# Antibody Fv design against a bacterial DUF5615 domain-containing protein

Target sequence: MVKLKLHLDADTSSKSLHSALVSQGHDVTRTPNDWVPLDASDETQLLRATAHGRCIFTFNIRDFIVLAQQYPQHGGIILAAQNSWSLSDLITALDSLLSQAEAADWVGQVDWLNRWRK

Starting Fv, numbered sequentially along each chain: VH: QVQLQQSGPRLVRPSQTLSLTCAISGDSNKRFFSSWSWIRQSPSRGLEWLGRTQTGIPPSNDYAVSVKSRITVNPDTSRNQFTLQLNSVTPEDTALYYCARDPLGSPSGGGSFEYWGQGTLVTVSS VL: QSALTQPASVSGSPGQSITISCTGTSSLIGKDFLDSWYQQHPDKAPKVLLYEFNFDISGVSSRFSGSKSGNTASLTISGLQAEDQADYHCSSSDSGGLAVFGGGTKLTVL

A model of the two together, with the target as the first chain:
Amino acid sequence: MVKLKLHLDADTSSKSLHSALVSQGHDVTRTPNDWVPLDASDETQLLRATAHGRCIFTFNIRDFIVLAQQYPQHGGIILAAQNSWSLSDLITALDSLLSQAEAADWVGQVDWLNRWRK
Amino acid sequence: QVQLQQSGPRLVRPSQTLSLTCAISGDSNKRFFSSWSWIRQSPSRGLEWLGRTQTGIPPSNDYAVSVKSRITVNPDTSRNQFTLQLNSVTPEDTALYYCARDPLGSPSGGGSFEYWGQGTLVTVSS
Amino acid sequence: QSALTQPASVSGSPGQSITISCTGTSSLIGKDFLDSWYQQHPDKAPKVLLYEFNFDISGVSSRFSGSKSGNTASLTISGLQAEDQADYHCSSSDSGGLAVFGGGTKLTVL
Repeated sequence: MVKLKLHLDADTSSKSLHSALVSQGHDVTRTPNDWVPLDASDETQLLRATAHGRCIFTFNIRDFIVLAQQYPQHGGIILAAQNSWSLSDLITALDSLLSQAEAADWVGQVDWLNRWRK
Repeated sequence: QVQLQQSGPRLVRPSQTLSLTCAISGDSNKRFFSSWSWIRQSPSRGLEWLGRTQTGIPPSNDYAVSVKSRITVNPDTSRNQFTLQLNSVTPEDTALYYCARDPLGSPSGGGSFEYWGQGTLVTVSS
Repeated sequence: QSALTQPASVSGSPGQSITISCTGTSSLIGKDFLDSWYQQHPDKAPKVLLYEFNFDISGVSSRFSGSKSGNTASLTISGLQAEDQADYHCSSSDSGGLAVFGGGTKLTVL
């Protein structure tokens, strides 16, 4: 019932990406903001996004996979390899994902953005 | 430790269906999602990935183009196992068949097959 | 024919270092991924040696290392030992995300 809300971590926190997804009607936040500073650790970013009911999108694959094992009830993690994606492809894939996603389905889940690439 | 135990017939006649089962056991506390594959090996073609079933959101199956019209991989999470069905087999399907687990299920990287079954040699002949 | 090309065989003496290559297109090897390398002794299933995101692997020897340059991934085995004699396979994904294996390399020690 509840649509997935997204948080862009420090590595994915593009103003252009954020603006595009918000303009498409999605609930998207980004680091930094009033509840996560720019210099926050990956752990802090995950835990605070989770506390705000948000799935996190990151390019920091290794660190977030380790964190997912440590915190199995996180709000969701979407992974991508930065060098494989243009801005327009990120926007298209995240729009597709967020248009279909429910927040409850993403609790504790880790998946690759590639599954929504078209 | 995760262990994969295979079962199924070792001789199948041409035109029939090859069916194999892979039973999964052991501690798998790191299950945020997983991919379960069938891979075969022959002297002429080496290792050949056939297909997978992947848990996740949503669950998915992917199949190699060479067998896509004939293959089904079925999960049975209640019995902690998954199966291969390969229809309309020919002698070219004679191979050593493995099941394997990939804990990440990466669509762009194919993941890593960290755990393998013991292998089942299947002969297709009349 | 495999989309990932490996030499059919390589050889070395105990204590030496050897390298096994795996060459593909940029969509298979490139900058982003080489998923894994496998060791296979006779009559045994393959055993994963290296992959980019190895979270459950235990006991991988520091003598095995991987590298990439252009469209080629390489497995280096340092301090070669008799028990390293085996078949070695590389693996990656094709452009559709389907797994692909190289043709395999037979390593002979001495």

Every structure and binding outcome here is a computed prediction, not a measurement.

## Step 1

With heavy-chain Phe33→Arg/Pro107→Trp, predicted affinity falls. In the starting design, heavy-chain Phe33 in CDR-H1 rests against target Asp111, and Pro107 in CDR-H3 against target Trp112. The variant cannot be placed reliably on the target, so its contacts are unknown and neither swap can be singled out. The starting Fv remains the working design.

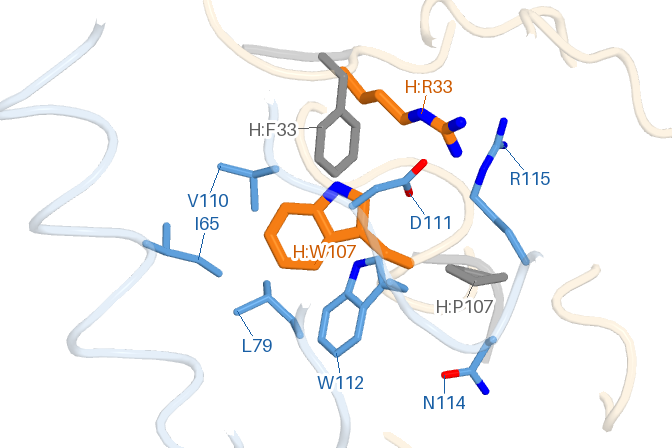
Heavy-chain Phe33→Arg/Pro107→Trp is overlaid on the earlier pose near target Asp111 and Trp112, with old side chains gray, new ones orange and target residues blue. Dashes in these pictures mark polar contacts in a single prediction; only those that persist from model to model count as bonds in the text.

## Step 2

Heavy-chain Arg31→Gly/Phe32→Leu/Phe33→Pro makes predicted binding stronger. In CDR-H1, Arg31 has no stable contact, whereas Gly31 forms a backbone-to-backbone hydrogen bond with target Val110. Leu32 keeps the contacts with target Gln69 and Val110 and adds Ile65. Pro33 extends its position's reach from target Asp111 to Val110 and Trp112.

Light-chain Glu52 loses its backbone hydrogen bond to target Arg62. The smaller side chains may more than compensate by letting CDR-H1 lie close along the target strand, though their separate contributions are unknown. All three swaps are carried forward.

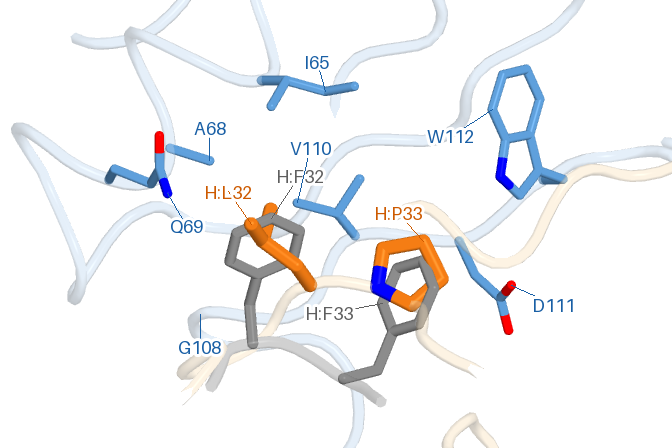
Heavy-chain Phe32→Leu/Phe33→Pro is shown with target Ile65, Gln69, Val110, Asp111 and Trp112.

## Step 3

Heavy-chain Gly109→Pro lowers predicted affinity. Neither residue at this CDR-H3 position holds a contact with the target, but the pose shifts. Heavy-chain Gly31 loses its hydrogen bond to target Val110, and heavy-chain Pro33 and Gly105 lose their hold on target Trp112. Proline's restricted backbone may reshape the loop and unsettle its neighbours. Gly109 stays.

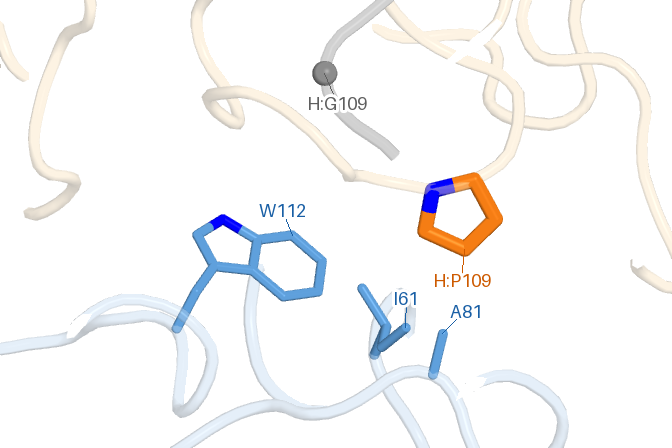
Heavy-chain Gly109→Pro appears near target Ile61, Ala81 and Trp112, with the old binder overlaid on the new pose.

## Step 4

The heavy-chain Pro107→Ala variant is expected to be a much weaker binder. Pro107 lies against target Trp112 and Asn114, while the alanine variant has no dependable pose. Proline probably supplies both a ring to set against the indole and a stiff CDR-H3 backbone, which would also fit the loss with tryptophan in step 1. The swap is dropped.

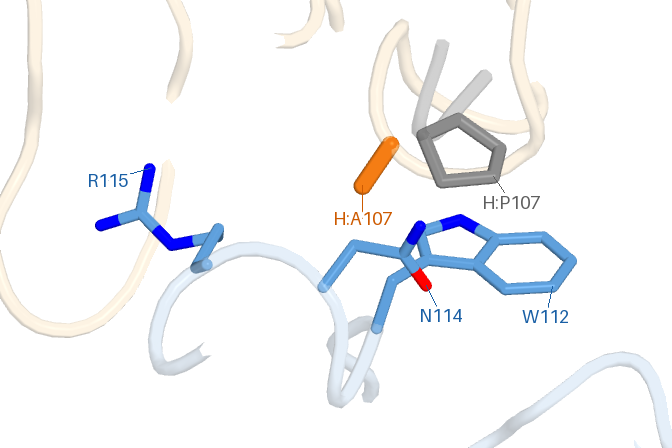
Heavy-chain Pro107→Ala is drawn beside target Trp112, Asn114 and Arg115.

## Step 5

After heavy-chain Gly105→Phe, predicted affinity falls sharply. The backbone of Gly105 in CDR-H3 hydrogen-bonds to target Trp112, but the variant's placement is too uncertain to assign contacts. A bulky ring may be hard to accommodate where the main chain runs so near the target. The working design is unchanged.

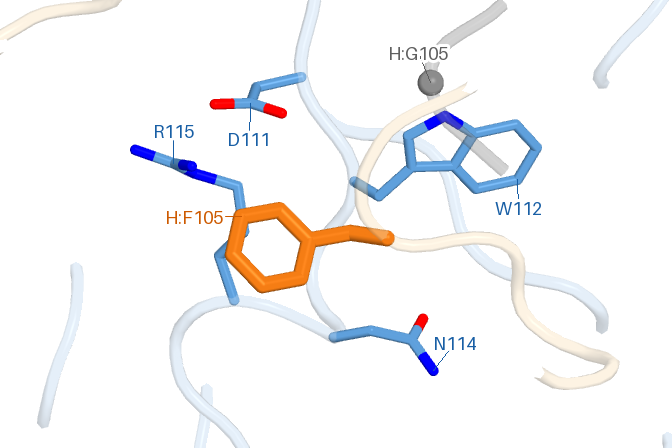
Heavy-chain Gly105→Phe is overlaid on the earlier pose beside target Asp111, Trp112, Asn114 and Arg115.

## Step 6

Heavy-chain Pro103→Phe with light-chain Phe33→Asp/Gly97→Glu gives weaker predicted binding. Heavy-chain Phe103 in CDR-H3 gains a contact with target Ile65 that proline lacks. Light-chain position 33 in CDR-L1 loses a glancing contact with target Ser84, and position 97 in CDR-L3 has no lasting contact before or after. These contacts do not explain the decline. None of the swaps is kept.

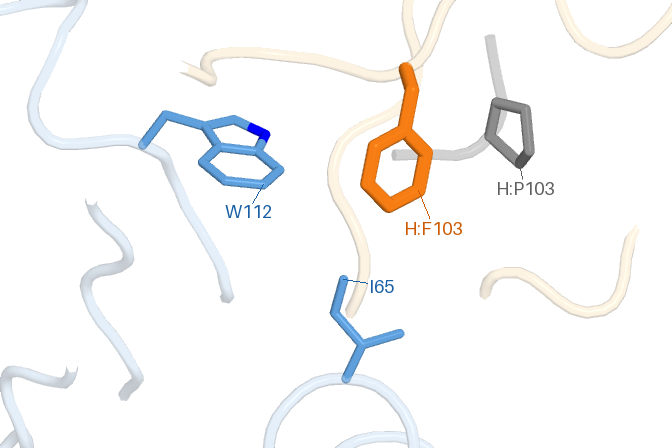
Heavy-chain Pro103→Phe appears with target Ile65 and Trp112, with the old binder overlaid on the new pose.

## Step 7

With heavy-chain Ser34→Ile, predicted affinity rises sharply. Neither serine nor isoleucine at this CDR-H1 position engages the target steadily, but heavy-chain Ile57 in CDR-H2 gains a backbone hydrogen bond to target Asp111. The benefit therefore seems indirect, perhaps because a branched hydrophobic side chain braces the binding loops from within. Ile34 joins the working design.

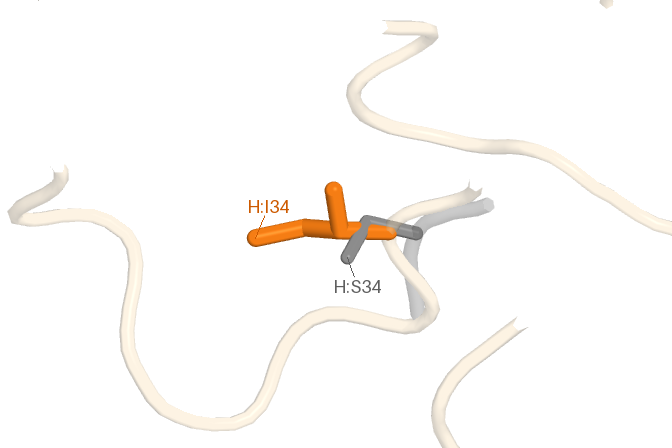
Heavy-chain Ser34→Ile is shown with no target residue near enough to draw.

## Step 8

Heavy-chain Ile57→Trp with light-chain Phe33→Ala makes predicted binding much weaker. Heavy-chain Ile57 nestles against target Asp105, Trp106 and Gln109. Tryptophan instead meets target Gln100, Ala101 and Trp116, and the backbone hydrogen bond moves from target Asp111 to Arg115. Light-chain position 33 has no stable contact in either form.

Despite new contacts elsewhere, heavy-chain Leu32 parts from target Ile65 and heavy-chain Pro33 from target Trp112. The indole may be too large for isoleucine's site, though this swap is not tested alone. Both swaps are discarded.

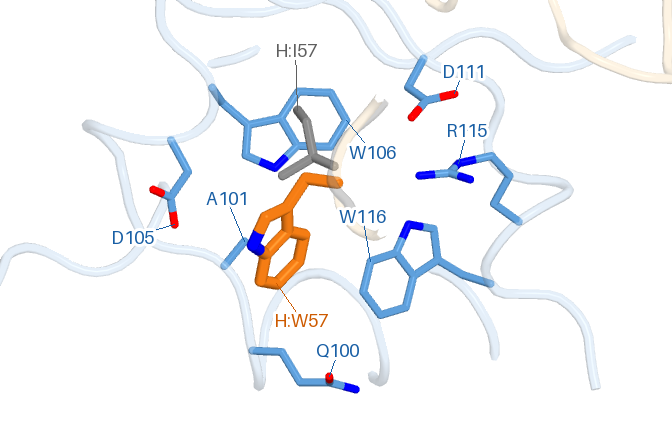
Heavy-chain Ile57→Trp is drawn among target Gln100, Ala101, Trp106, Arg115 and Trp116.

## Step 9

Heavy-chain Ser28→Glu/Gly31→Ala brings a large fall in predicted affinity. In CDR-H1, position 28 loses its faint contact with target Gln69. Ala31 lacks glycine's backbone hydrogen bond to target Val110 and only grazes that area. Heavy-chain Asn29 replaces Leu32 against target Gln69, while heavy-chain Pro33 loses target Asp111 and Trp112. Even a methyl group may disturb the loop's fit along the strand, although Glu28 could also contribute. The working design stands.

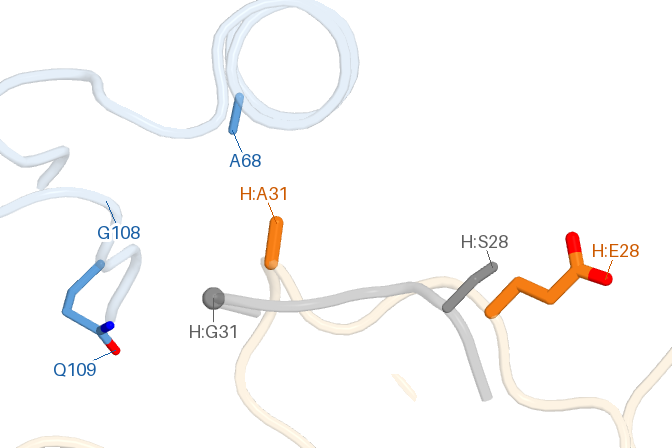
Heavy-chain Ser28→Glu/Gly31→Ala is shown near target Ala68, Gly108 and Gln109.

## Step 10

The heavy-chain Lys30→Thr/Gly109→Phe variant is expected to be a weaker binder. Position 30 in CDR-H1 trades a marginal contact with target Gln69 for one with target Gly108, and heavy-chain position 109 stops brushing target Trp112. The light chain gains contacts with target Asn83 and Arg62. However, heavy-chain Leu32 leaves target Gln69, and heavy-chain Ile57 loses its hydrogen bond to target Asp111. These losses may outweigh the gains, and neither swap is kept.

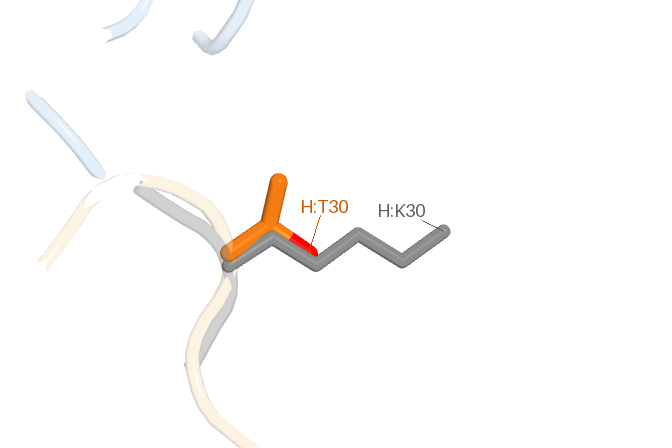
Heavy-chain Lys30→Thr appears with no target residue within drawing range.

## Step 11

With heavy-chain Pro58→Lys/Ser108→Tyr, predicted affinity rises. In CDR-H3, Ser108 offers only a hydrogen bond to target Asn114. Tyr108 keeps it, lies against target Ala81 and Trp112, and hydrogen-bonds to target Trp85 and the Ala81 backbone. A ring with a polar tip seems well suited to this mixed surface.

In CDR-H2, Lys58 retains proline's backbone hydrogen bond to target Arg115, adds a bond to that residue's backbone and meets target Trp116. Heavy-chain Gln54, Thr55 and Ile57 also gain contacts on this patch, while heavy-chain Leu32 loses target Ile65 and light-chain Asp32 loses its bond to target Ser84. Either swap could drive the gain, and both enter the working design.

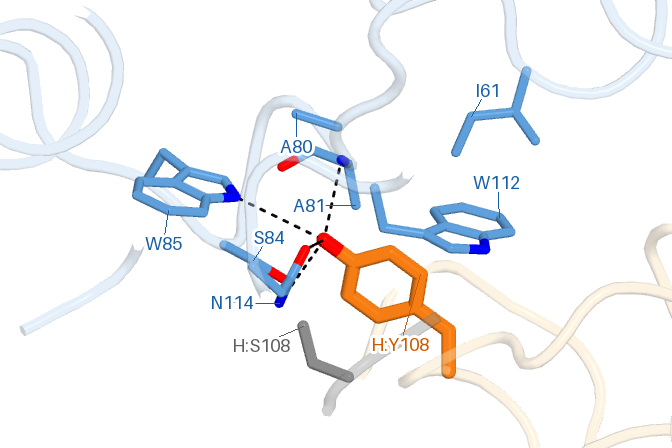
Heavy-chain Ser108→Tyr appears among target Ala81, Trp85, Trp112 and Asn114, with the old binder overlaid on the new pose.

## Step 12

For heavy-chain Ile57→Val/Gly105→Phe with light-chain Asp32→Tyr, predicted binding is far weaker. Heavy-chain Val57 preserves the contacts with target Trp106, Gln109 and Trp116. Heavy-chain Phe105 makes a backbone hydrogen bond to target Trp112, which glycine now only skims. Light-chain Tyr32 still meets target Asn83, bonding to its backbone, and adds target Ser84.

The contacts leave the loss unexplained. Phe105 is a plausible cause given step 5, perhaps through loop strain. All three swaps are dropped.

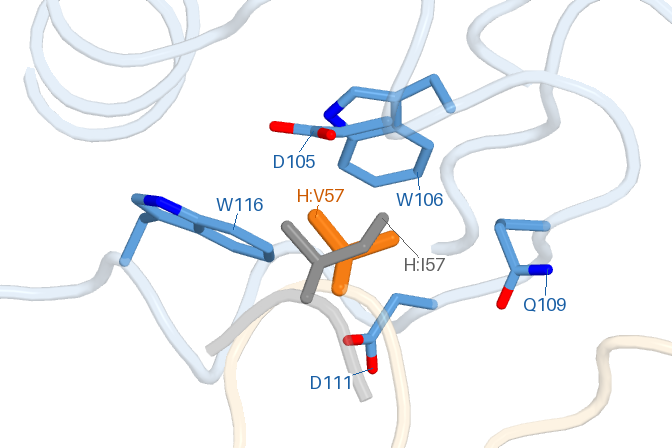
Heavy-chain Ile57→Val is drawn with target Trp106, Gln109 and Trp116.

## Step 13

Heavy-chain Leu32→Ile/Tyr108→Thr with light-chain Phe55→Val sends predicted affinity steeply down. Heavy-chain Ile32 only grazes target Val110, where leucine sits firmly. Heavy-chain Thr108 gives up tyrosine's network for a slight touch on target Ala81. In CDR-L2, light-chain Val55 scarcely reaches target Ile65 and Gln69, both covered by phenylalanine. Each β-branched replacement appears to lack the necessary reach or shape, so the cost may be shared. The working design stays as it is.

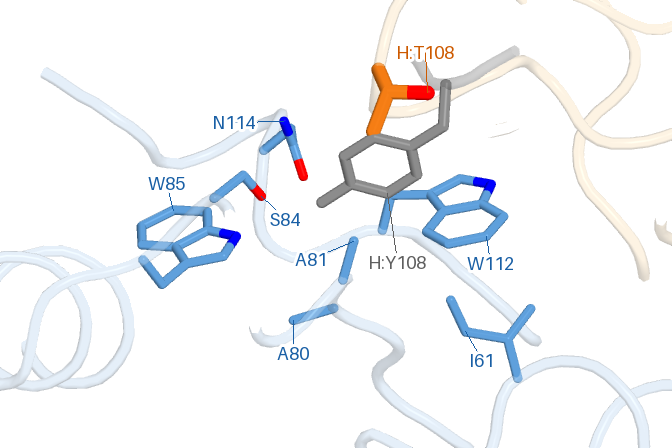
Heavy-chain Tyr108→Thr is shown beside target Ala81, Trp85, Trp112 and Asn114.

## Step 14

With heavy-chain Pro33→Asn/Tyr108→Gln and light-chain Phe53→Leu, the Fv is expected to be a much weaker binder. Heavy-chain Asn33 hydrogen-bonds to target Asp111 but loses Val110 and Trp112. Heavy-chain Gln108 replaces tyrosine's contacts with a bond to target Ser84, and light-chain position 53 in CDR-L2 moves from target Ile61 to Trp112. Hydrogen bonds from heavy-chain Thr55 to target Arg115 and light-chain Asp32 to target Asn83 also disappear. The new polar contacts probably cannot replace the lost ring packing. The swaps are not kept.

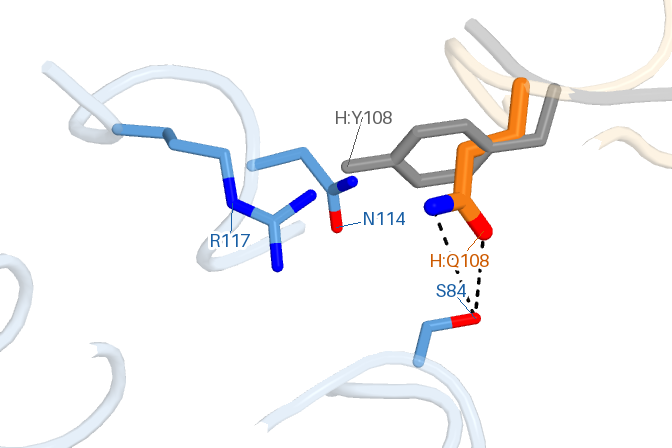
Heavy-chain Tyr108→Gln appears near target Ser84, Asn114 and Arg117, with the old binder overlaid on the new pose.

## Final design

The best design is that of step 11, carrying heavy-chain Arg31→Gly/Phe32→Leu/Phe33→Pro/Ser34→Ile/Pro58→Lys/Ser108→Tyr. Its predicted binding is far stronger than that of the starting Fv, and its interface is modelled with confidence.

Final sequence: VH: QVQLQQSGPRLVRPSQTLSLTCAISGDSNKGLPISWSWIRQSPSRGLEWLGRTQTGIKPSNDYAVSVKSRITVNPDTSRNQFTLQLNSVTPEDTALYYCARDPLGSPYGGGSFEYWGQGTLVTVSS VL: QSALTQPASVSGSPGQSITISCTGTSSLIGKDFLDSWYQQHPDKAPKVLLYEFNFDISGVSSRFSGSKSGNTASLTISGLQAEDQADYHCSSSDSGGLAVFGGGTKLTVL

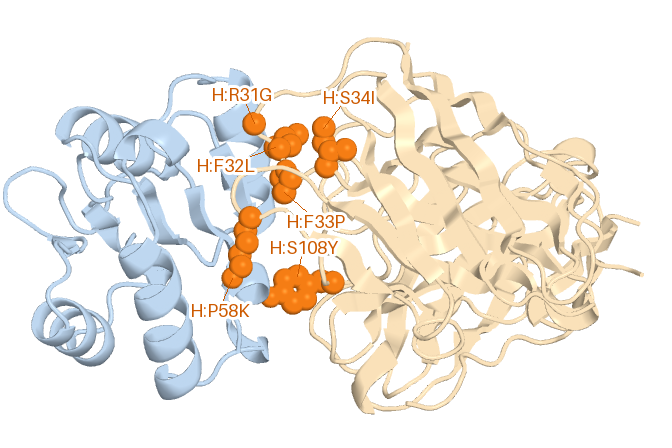
The whole final complex shows the target in pale blue, the binder in pale orange and side chains that differ from the start as orange spheres.

## What this target wants

The predictions favor a close fit along the target strand from Val110 to Trp112. In the heavy chain, this means Gly31 for backbone pairing, Leu32 and Pro33 for compact packing, and a rigid Pro107 against target Trp112. Heavy-chain Gly105 appears to need its small size or flexibility, while hydrophobic Ile34 helps without a direct contact.

Around that core, they favor a hydrogen-bonding aromatic at heavy-chain 108, an aliphatic side chain at heavy-chain 57 against target Trp106, and heavy-chain Lys58 beside target Arg115 and Trp116. Light-chain Phe53 and Phe55 cover the target helix at Ile61 and Ile65. Apart from heavy-chain positions 34, 105, 107 and 109, the evidence comes from combined swaps and is less certain.

The predictions disfavor replacing heavy-chain Pro107, putting phenylalanine at heavy-chain 105 or placing proline at heavy-chain 109. More tentatively, they argue against enlarging heavy-chain Gly31 or Ile57, or trading interface rings for smaller or polar side chains. An added contact is often not enough when the hold on the central strand loosens.